# Designing a minibinder against a phosphosugar-binding regulator

A valine on one of the target's helices stood out in this binding site: small and greasy, it had a whole corner of the binder gathered around it. The target was a phosphosugar-binding transcriptional regulator from Bacilli, possibly just one domain of it, and the binder was a 69-residue minibinder with two helices joined by a loop. Every structure and outcome here was predicted by a computer model, and none was measured.

Target sequence: MESVYAHIQKNYDELSSTEQLAIDYILKYPDLANLKLKIIQEALHISAPTIIRAIKKLDFKSFTEFKYALLNGHQRQIQMKTEADYASILTIMREDVEKTLAMMDETAVKQIANHILSARRIFCVGIGSSATVANSFNHKLKNLGLWSNDYTEVFPIRDIPDIARPEDCIIVFSLSGAESQIVKVISEVKVKGCQIISVTGFSSNPLVSLSDIALMTHQSVQNRKKLRSRLMLTVASEVIFETILLLKTT

Starting binder: NEEIKETIEFLEEILIEANDYYQEVLREYKKGGGKFTKEEFKRFREIMLKYMNSIRKEIRALRKELKKQ

Backbone model:
């Protein structure tokens, strides 16, 4: 497996000279745990967007993720004291489902279901690991005869504002709720008056103010960078789908 | 404690990106080459300012919680 430092070396020449300065400063900083974007900005006289672009060019989603990837690269063992065994996997999963179901507010879920049933067209949006949730939900809506499509790649997602109409509904599945391309698209379709629904993780939910209705899920802390579960997003999507079925029979 | 600090830093980065995007759209609108009509830009501004304020509120709440620890 490639180390974070090997990955940086491989991609370093693709950074601009200013971006290279930012990365070099981060790598040389003696107290990485306490490093903030403001410190880098003030030391180097560069903008925060430049620093964030450099980090994203290195395939990290944020400065925070990059910083902890560097810290993990030489302090990985500090926080792995929890016994992992098969029984704990089942216990954690059961608890996550129970807590997520407790967060499924009946009024909110019924409003979501009504928006979907009344929409001209439904855009099911999710990227990366959330793409499978959007795809599966779209498939279920198509089986009901609804006009829906899944949008799971950045370029097709960028086109949504050009084709969406006020009678359409956008449902977004996103664990973090913070993907910049999703925020840009959602803000633009909201300007057009589209109904915006978001289904996100509890740990952060910056999409709430952009959404007409937001559902949050509970996902236990996972101490891994990749392979984070989207199972609770799927649980929420099933609650929505079953509620759509319920409303169709009444 | 450490998870709260991580969340604050994450939200601060989202806020910076949101403001950068807002300023880009504002510049394009002022030049007359942007994608928004006057009314659409007014709605966009309201939406983005509300979004950024919601993030600021969350950051303040998390900082308060961190100090209790």
């Amino acid at each position: 497996m490639e180390s974070v430092y090997a990955h940086i070396q491989k991609n370093y020449d693709e950074l601009s000279s200013t971006e290279q300065l930012a990365i070099d400063y981060i790598l040389k900083y003696p107290d990485l745990a306490n490093l903030k974007l403001k410190i880098i900005q003030e030391a180097l006289h560069i903008s925060a967007p430049t620093i964030i672009r450099a980090i994203k060019k290195l395939d990290f989603k944020s400065f925070t993720e990059f910083k902890y990837a560097l810290l993990n690269g030489h302090q990985r063992q500090i926080q792995m004291k929890t016994e992992a065994d098969y029984a704990s996997i089942l216990t954690i999963m059961r608890e996550d489902v129970e807590k997520t179901l407790a967060m499924m507010d009946e009024t909110a879920v019924k409003q979501i279901a009504n928006h979907i049933l009344s929409a001209r067209r439904i855009f099911c949006v999710g990227i990366g690991s959330s793409a499978t949730v959007a795809n599966s939900f779209n498939h279920k809506l198509k089986n009901l005869g609804l006009w829906s499509n899944d949008y799971t790649e950045v370029f097709p997602i960028r086109d949504i504002p050009d084709i969406a109409r006020p009678e359409d509904c956008i449902i977004v599945f996103s664990l973090s709720g913070a993907e910049s391309q999703i925020v840009k698209v959602i803000s633009e379709v909201k300007v057009k008056g589209c109904q915006i629904i978001s289904v996100t993780g509890f740990s952060s939910n910056p999409l709430v103010s952009l959404s007409d209705i937001a559902l949050m899920t509970h996902q236990s802390v996972q101490n891994r960078k990749k392979l984070r579960s989207r199972l609770m997003l799927t649980v929420a999507s099933e609650v929505i789908f079953e509620t759509i079925l319920l409303l169709k029979t009444t | 404690n450490e998870e709260i600090k991580e969340t604050i830093e994450f939200l601060e980065e989202i806020l910076i990106e949101a403001n950068d995007y807002y300023q880009e759209v504002l510049r394009e609108y002022k030049k007359g080459g942007g994608k928004f009509t006057k009314e659409e830009f007014k709605r966009f501004r309201e939406i983005m300012l509300k979004y950024m304020n919601s993030i600021r509120k969350e950051i303040r709440a998390l900082r308060k919680e961190l100090k209790k620890q």

That valine was the target's Val191, met by the binder's loop and second helix, while the first helix ran past a mix of charged and nonpolar residues. At each step, a script made mutations in the parent, meaning the best design so far, and the variant was compared with it.

Step 1. Introducing arginine in place of Thr7, aspartate in place of Glu17 and valine in place of Ile55 lowered the binder's predicted affinity. In the first helix, Glu17 had rested against target Ile52 and formed a salt bridge with target Lys56. Aspartate, with the same charge but one carbon less, did neither, so reach may have mattered. Arg7 gained a hydrogen bond to the backbone of target Ser204, and position 55 made no lasting contact either way. The binder's Tyr51 also lost touch with target Val183.

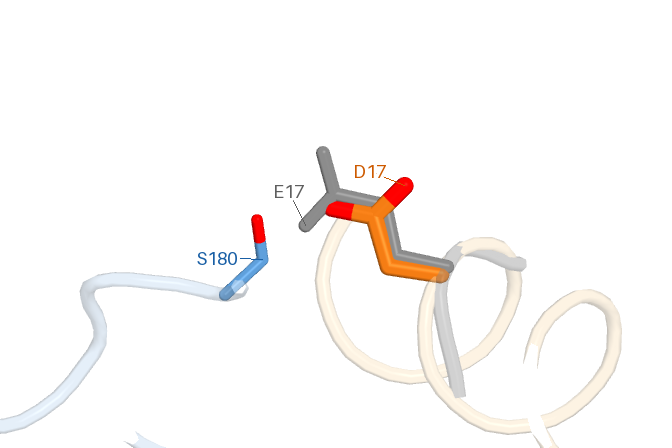
Aspartate in place of Glu17 near target Ser180, with the old side chain in gray, the new one in orange and the target in blue. In every panel, a dashed line is a polar contact in that particular model; the text counts only contacts that most of the models share.

Step 2. Substituting arginine for Thr7, glutamate for Lys42 and asparagine for Glu58 reduced the computed affinity. None of the original residues had held a steady contact. Arg7 and, from the second helix, Asn58 only grazed target Ser204, while Glu42 made no contact. Meanwhile, the binder's Ser54 lost its hydrogen bond to target Ser209, a possible cost that could not be pinned on any one mutation.

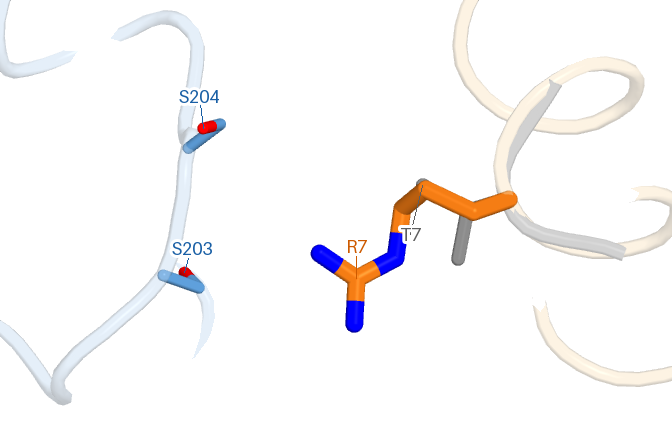
Arginine in place of Thr7, with target Ser203 and Ser204.

Step 3. With serine in place of Phe36, predicted binding was greatly reduced. This loop phenylalanine had lain against target Val191, and without it the model could not place the binder reliably. As the only mutation, it accounted for the loss. A small polar serine was presumably a poor substitute for a broad ring covering a nonpolar side chain.

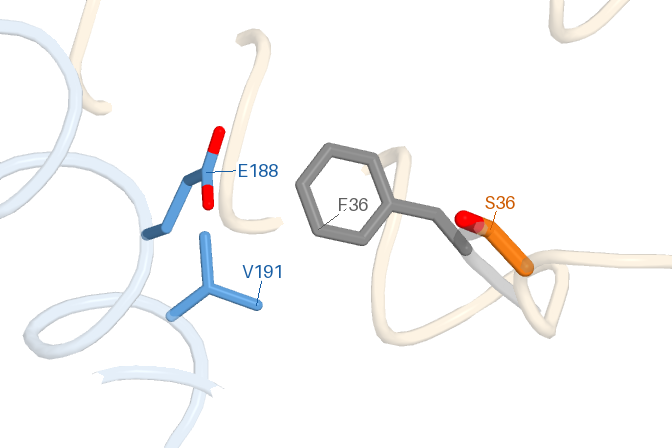
Serine in place of Phe36, overlaid on the parent's pose beside target Glu188 and Val191.

Step 4. For arginine in place of Thr7, valine in place of Phe10 and valine in place of Ile55, the affinity forecast was worse. Phe10, in the first helix, had packed against target Ala178, whereas the smaller valine merely brushed target Ser62 and Thr64. Arg7 skimmed the target loop from Ser203 to Asn205, and Val55 found no partner. Trading a packing contact for glancing ones may explain the decline.

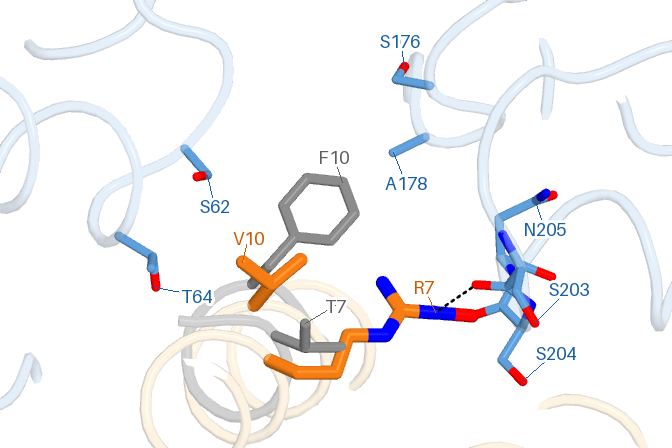
Valine in place of Phe10 and arginine in place of Thr7, with target Ser62, Thr64, Ser176, Ala178 and Ser203 to Asn205.

Step 5. With asparagine in place of Tyr21, the target was predicted to be engaged far worse than by the parent. From the first helix, the tyrosine had leaned on target Lys184 and hydrogen-bonded to target Glu188. The variant had no dependable binding pose. Asparagine can form hydrogen bonds too, but it probably lacked both the length to reach the glutamate and a flat face to lay against the lysine.

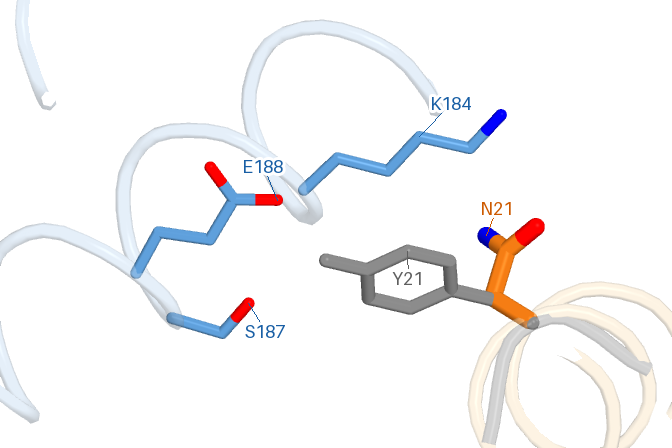
Asparagine in place of Tyr21, overlaid on the parent's pose beside target Lys184, Ser187 and Glu188.

Step 6. After lysine replaced Glu6, threonine replaced Glu13 and tyrosine replaced Arg43, the modelled complex was much less stable. Glu13 had fitted against target Ser62 and Phe63, hydrogen-bonding to the backbone of Phe63 and Thr64. A carboxylate suits exposed backbone amides, and the short threonine kept none of this. Tyr43 packed on target Val191 but lost the arginine's hydrogen bond to its backbone, and Lys6 gave up the contact with target Tyr68. The binder shifted, and its Ser54 let go of target Ser209.

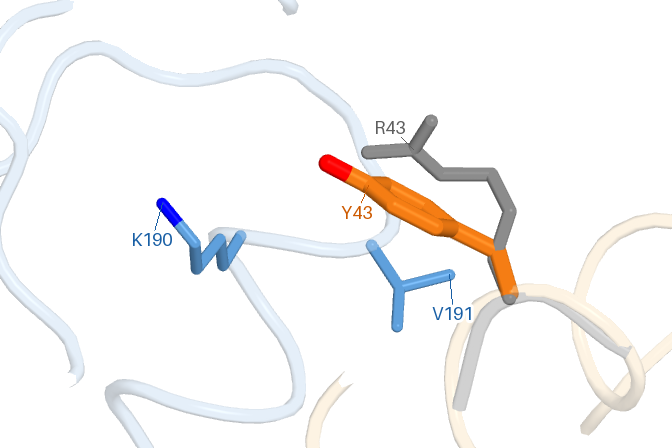
Tyrosine in place of Arg43, with target Lys190 and Val191.

Step 7. Introducing methionine in place of Glu6, tyrosine in place of Glu9 and serine in place of Phe10 left predicted affinity about the same. Gone were Glu6's contact with target Tyr68, Glu9's salt bridges to target Lys36 and Lys67, and Phe10's packing on target Ala178. The replacements made no steady contacts of their own. These interactions early in the first helix apparently contributed little in this pose, although the parent was retained.

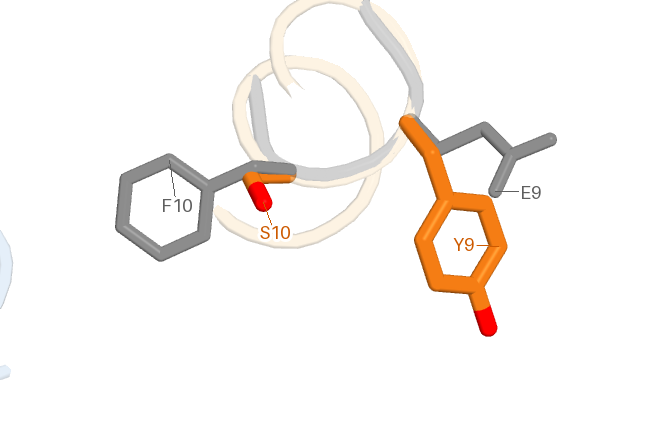
Tyrosine in place of Glu9 and serine in place of Phe10, with no target residue near enough to draw.

Step 8. Substituting valine for Glu40, glutamine for Arg43 and valine for Tyr51 sharply reduced the expected affinity. All three sat in the second helix. Glu40 had lain against target Val191, Arg43 had bonded to its backbone, and Tyr51 had covered a nonpolar patch of target Val183, Pro206 and Leu210. No credible pose remained. Valine was plausibly too small to span that patch, though the other mutations may have shared the blame.

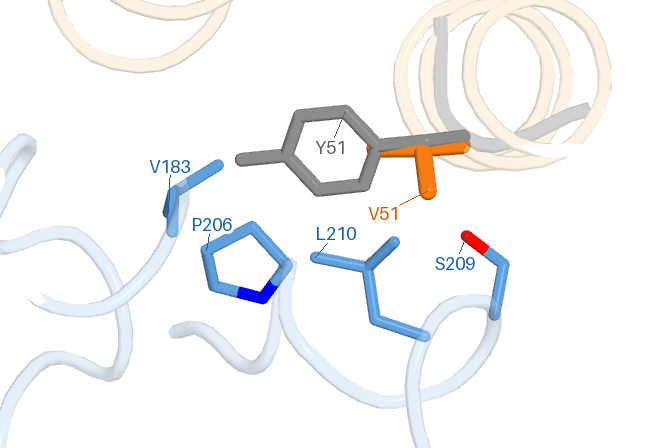
Valine in place of Tyr51, overlaid on the parent's pose beside target Val183, Pro206, Ser209 and Leu210.

Step 9. With lysine in place of Glu6, proline in place of Ile14 and phenylalanine in place of Arg43, computed binding was much reduced. Ile14 had packed against target Ala178 and Pro206. Proline touched neither and, lacking a backbone amide hydrogen, may have disturbed the first helix. Lys6 again made no contact. The binder adopted a different pose, with Phe43 against target Lys190 and Leu210 and its hydrogen bond to target Val191 gone.

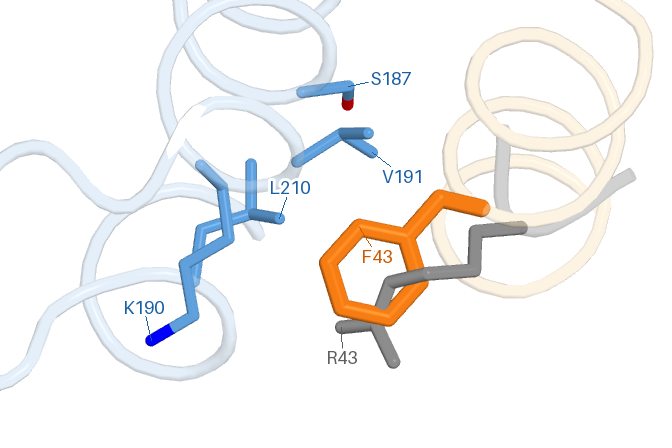
Phenylalanine in place of Arg43, with target Ser187, Lys190, Val191 and Leu210.

Step 10. For arginine in place of Thr7, valine in place of Phe10 and alanine in place of Ile14, the affinity forecast improved. The binder shifted, and Arg7 now hydrogen-bonded to the backbone of target Ser176 and Ser204 while packing on target Phe202. Ala14 kept the contact with target Ala178, which Val10 only grazed. The binder's Glu3 reached target Val221, and its Glu6 met target Lys225 and formed a salt bridge with target Arg228. Since Arg7 and Val10 had also appeared in step 4, the smaller Ala14 may have let the helix settle differently, but that variant differed at position 55 too. This design became the parent.

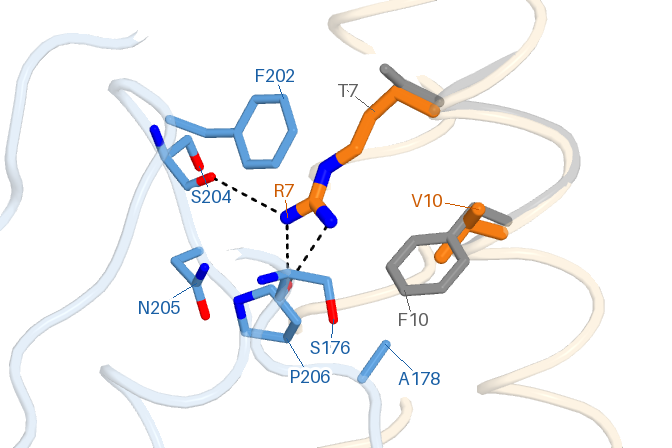
Arginine in place of Thr7 and valine in place of Phe10, with target Ser176, Ala178, Phe202 and Ser204 to Pro206.

Step 11. With asparagine in place of Glu58, the target was predicted to be engaged better than by the parent. In the shifted pose, Glu58 already touched and hydrogen-bonded to target Ser204. Asparagine preserved this and added a bond to the backbone of target Asn205, perhaps because its amide can donate as well as accept. The binder's Arg7 also gained packing on target Ser176, and its Ser54 on target Pro206. The mutation had been in a losing combination in step 2, but alone on this parent it helped and was carried forward.

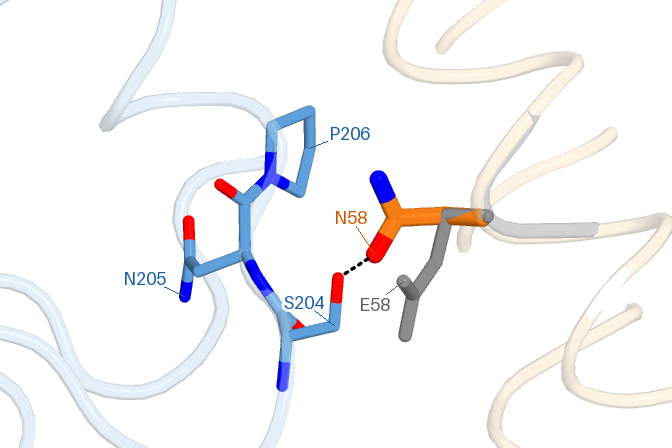
Asparagine in place of Glu58, with target Ser204, Asn205 and Pro206.

Step 12. After phenylalanine replaced Glu3, leucine replaced Glu17 and serine replaced Tyr51, the modelled complex was far less stable. Glu3 had touched target Val221, and Glu17 had paired with target Lys56 while resting on target Ser180. Tyr51, still over its nonpolar patch, had also bonded to the backbone of target Gly177. The model found no convincing placement for the variant. Leucine could not form the salt bridge and serine could hardly cover the patch, so either or both may have been responsible.

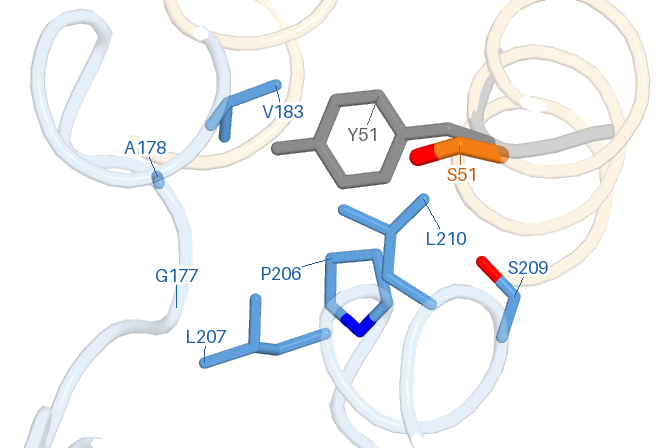
Serine in place of Tyr51, overlaid on the parent's pose beside target residues including Gly177, Val183, Pro206 and Leu210.

Step 13. Introducing tyrosine in place of Glu9, methionine in place of Phe36 and glutamine in place of Ile47 lowered predicted affinity drastically. Ile47, in the second helix, had nestled against target Ser187, Lys190 and Val191, with Phe36 also on that valine. Glu9 had bridged target Lys36 and Lys67. The variant's pose was too uncertain to read. Because Tyr9 had been tolerated in step 7, albeit on an earlier parent, suspicion fell on the flexible methionine and polar glutamine around the valine.

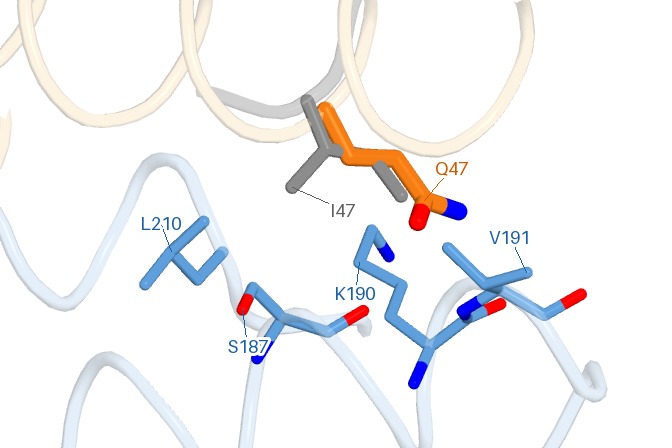
Glutamine in place of Ile47, overlaid on the parent's pose beside target Ser187, Lys190, Val191 and Leu210.

Step 14. Substituting phenylalanine for Arg7 greatly reduced the computed affinity. The arginine had bonded to the backbone of target Ser176 and packed against that serine and target Phe202. The ring, with no hydrogen bond to donate, just brushed target Ser203. Other binder contacts went too: Glu6 with target Lys225, Ser54 with target Pro206, and Asn58's bond to target Ser204. Arg7 thus seemed to anchor this parent's pose, even though it had not been enough in steps 1, 2 and 4.

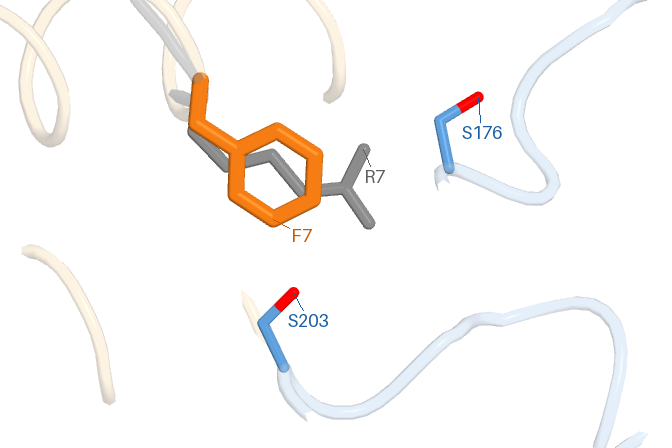
Phenylalanine in place of Arg7, with target Ser176 and Ser203.

Step 15. With glutamine in place of Leu49, valine in place of Ile55 and alanine in place of Lys68, predicted binding was enhanced. All three lay in the second helix. Val55 packed on target Pro206 as the isoleucine had, and positions 49 and 68 made no steady contact before or after. The contacts did not explain the gain, and all three mutations were kept together.

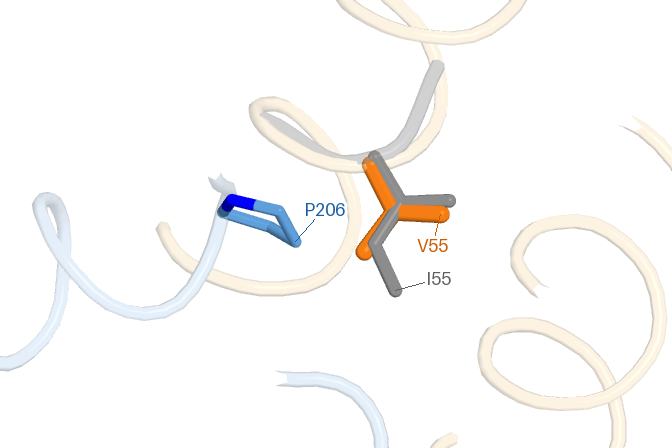
Valine in place of Ile55, with target Pro206.

That design was the best overall, with a confidently modelled interface and far better predicted binding than the start. It carried Arg7, Val10, Ala14, Gln49, Val55, Asn58 and Ala68.

Final binder: NEEIKERIEVLEEALIEANDYYQEVLREYKKGGGKFTKEEFKRFREIMQKYMNSVRKNIRALRKELKAQ

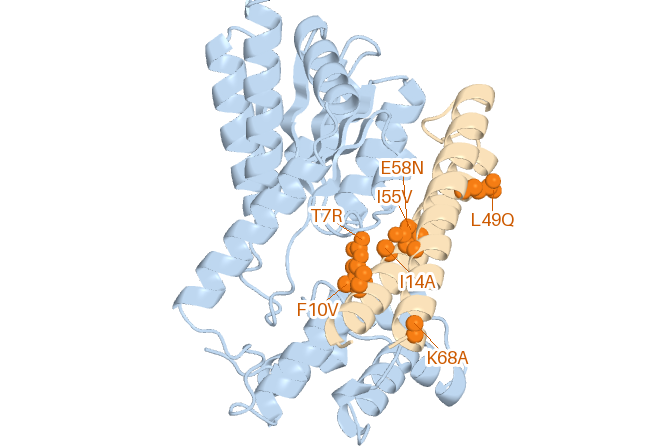
The final complex, with the target in pale blue, the binder in pale orange and the mutated side chains as orange spheres.

The predictions favored aromatic residues at the binder's positions 36 and 21: phenylalanine against target Val191, and tyrosine reaching target Lys184 and Glu188. In the final pose, they also favored hydrogen-bond donors facing the target's loops, with Arg7 at Ser176 and Asn58 at Ser204. Each of these preferences was backed by a single mutation.

Evidence from combined mutations was less certain, but pointed to keeping the binder's Tyr51 and Ile47 for nonpolar packing, Glu13 and Arg43 for backbone hydrogen bonds, and Glu17 for its reach to target Lys56. Small side chains at 10 and 14 suited the pose that engaged Arg7. The changes to avoid were small polar replacements for the key rings, phenylalanine at 7 and, probably, proline within the first helix.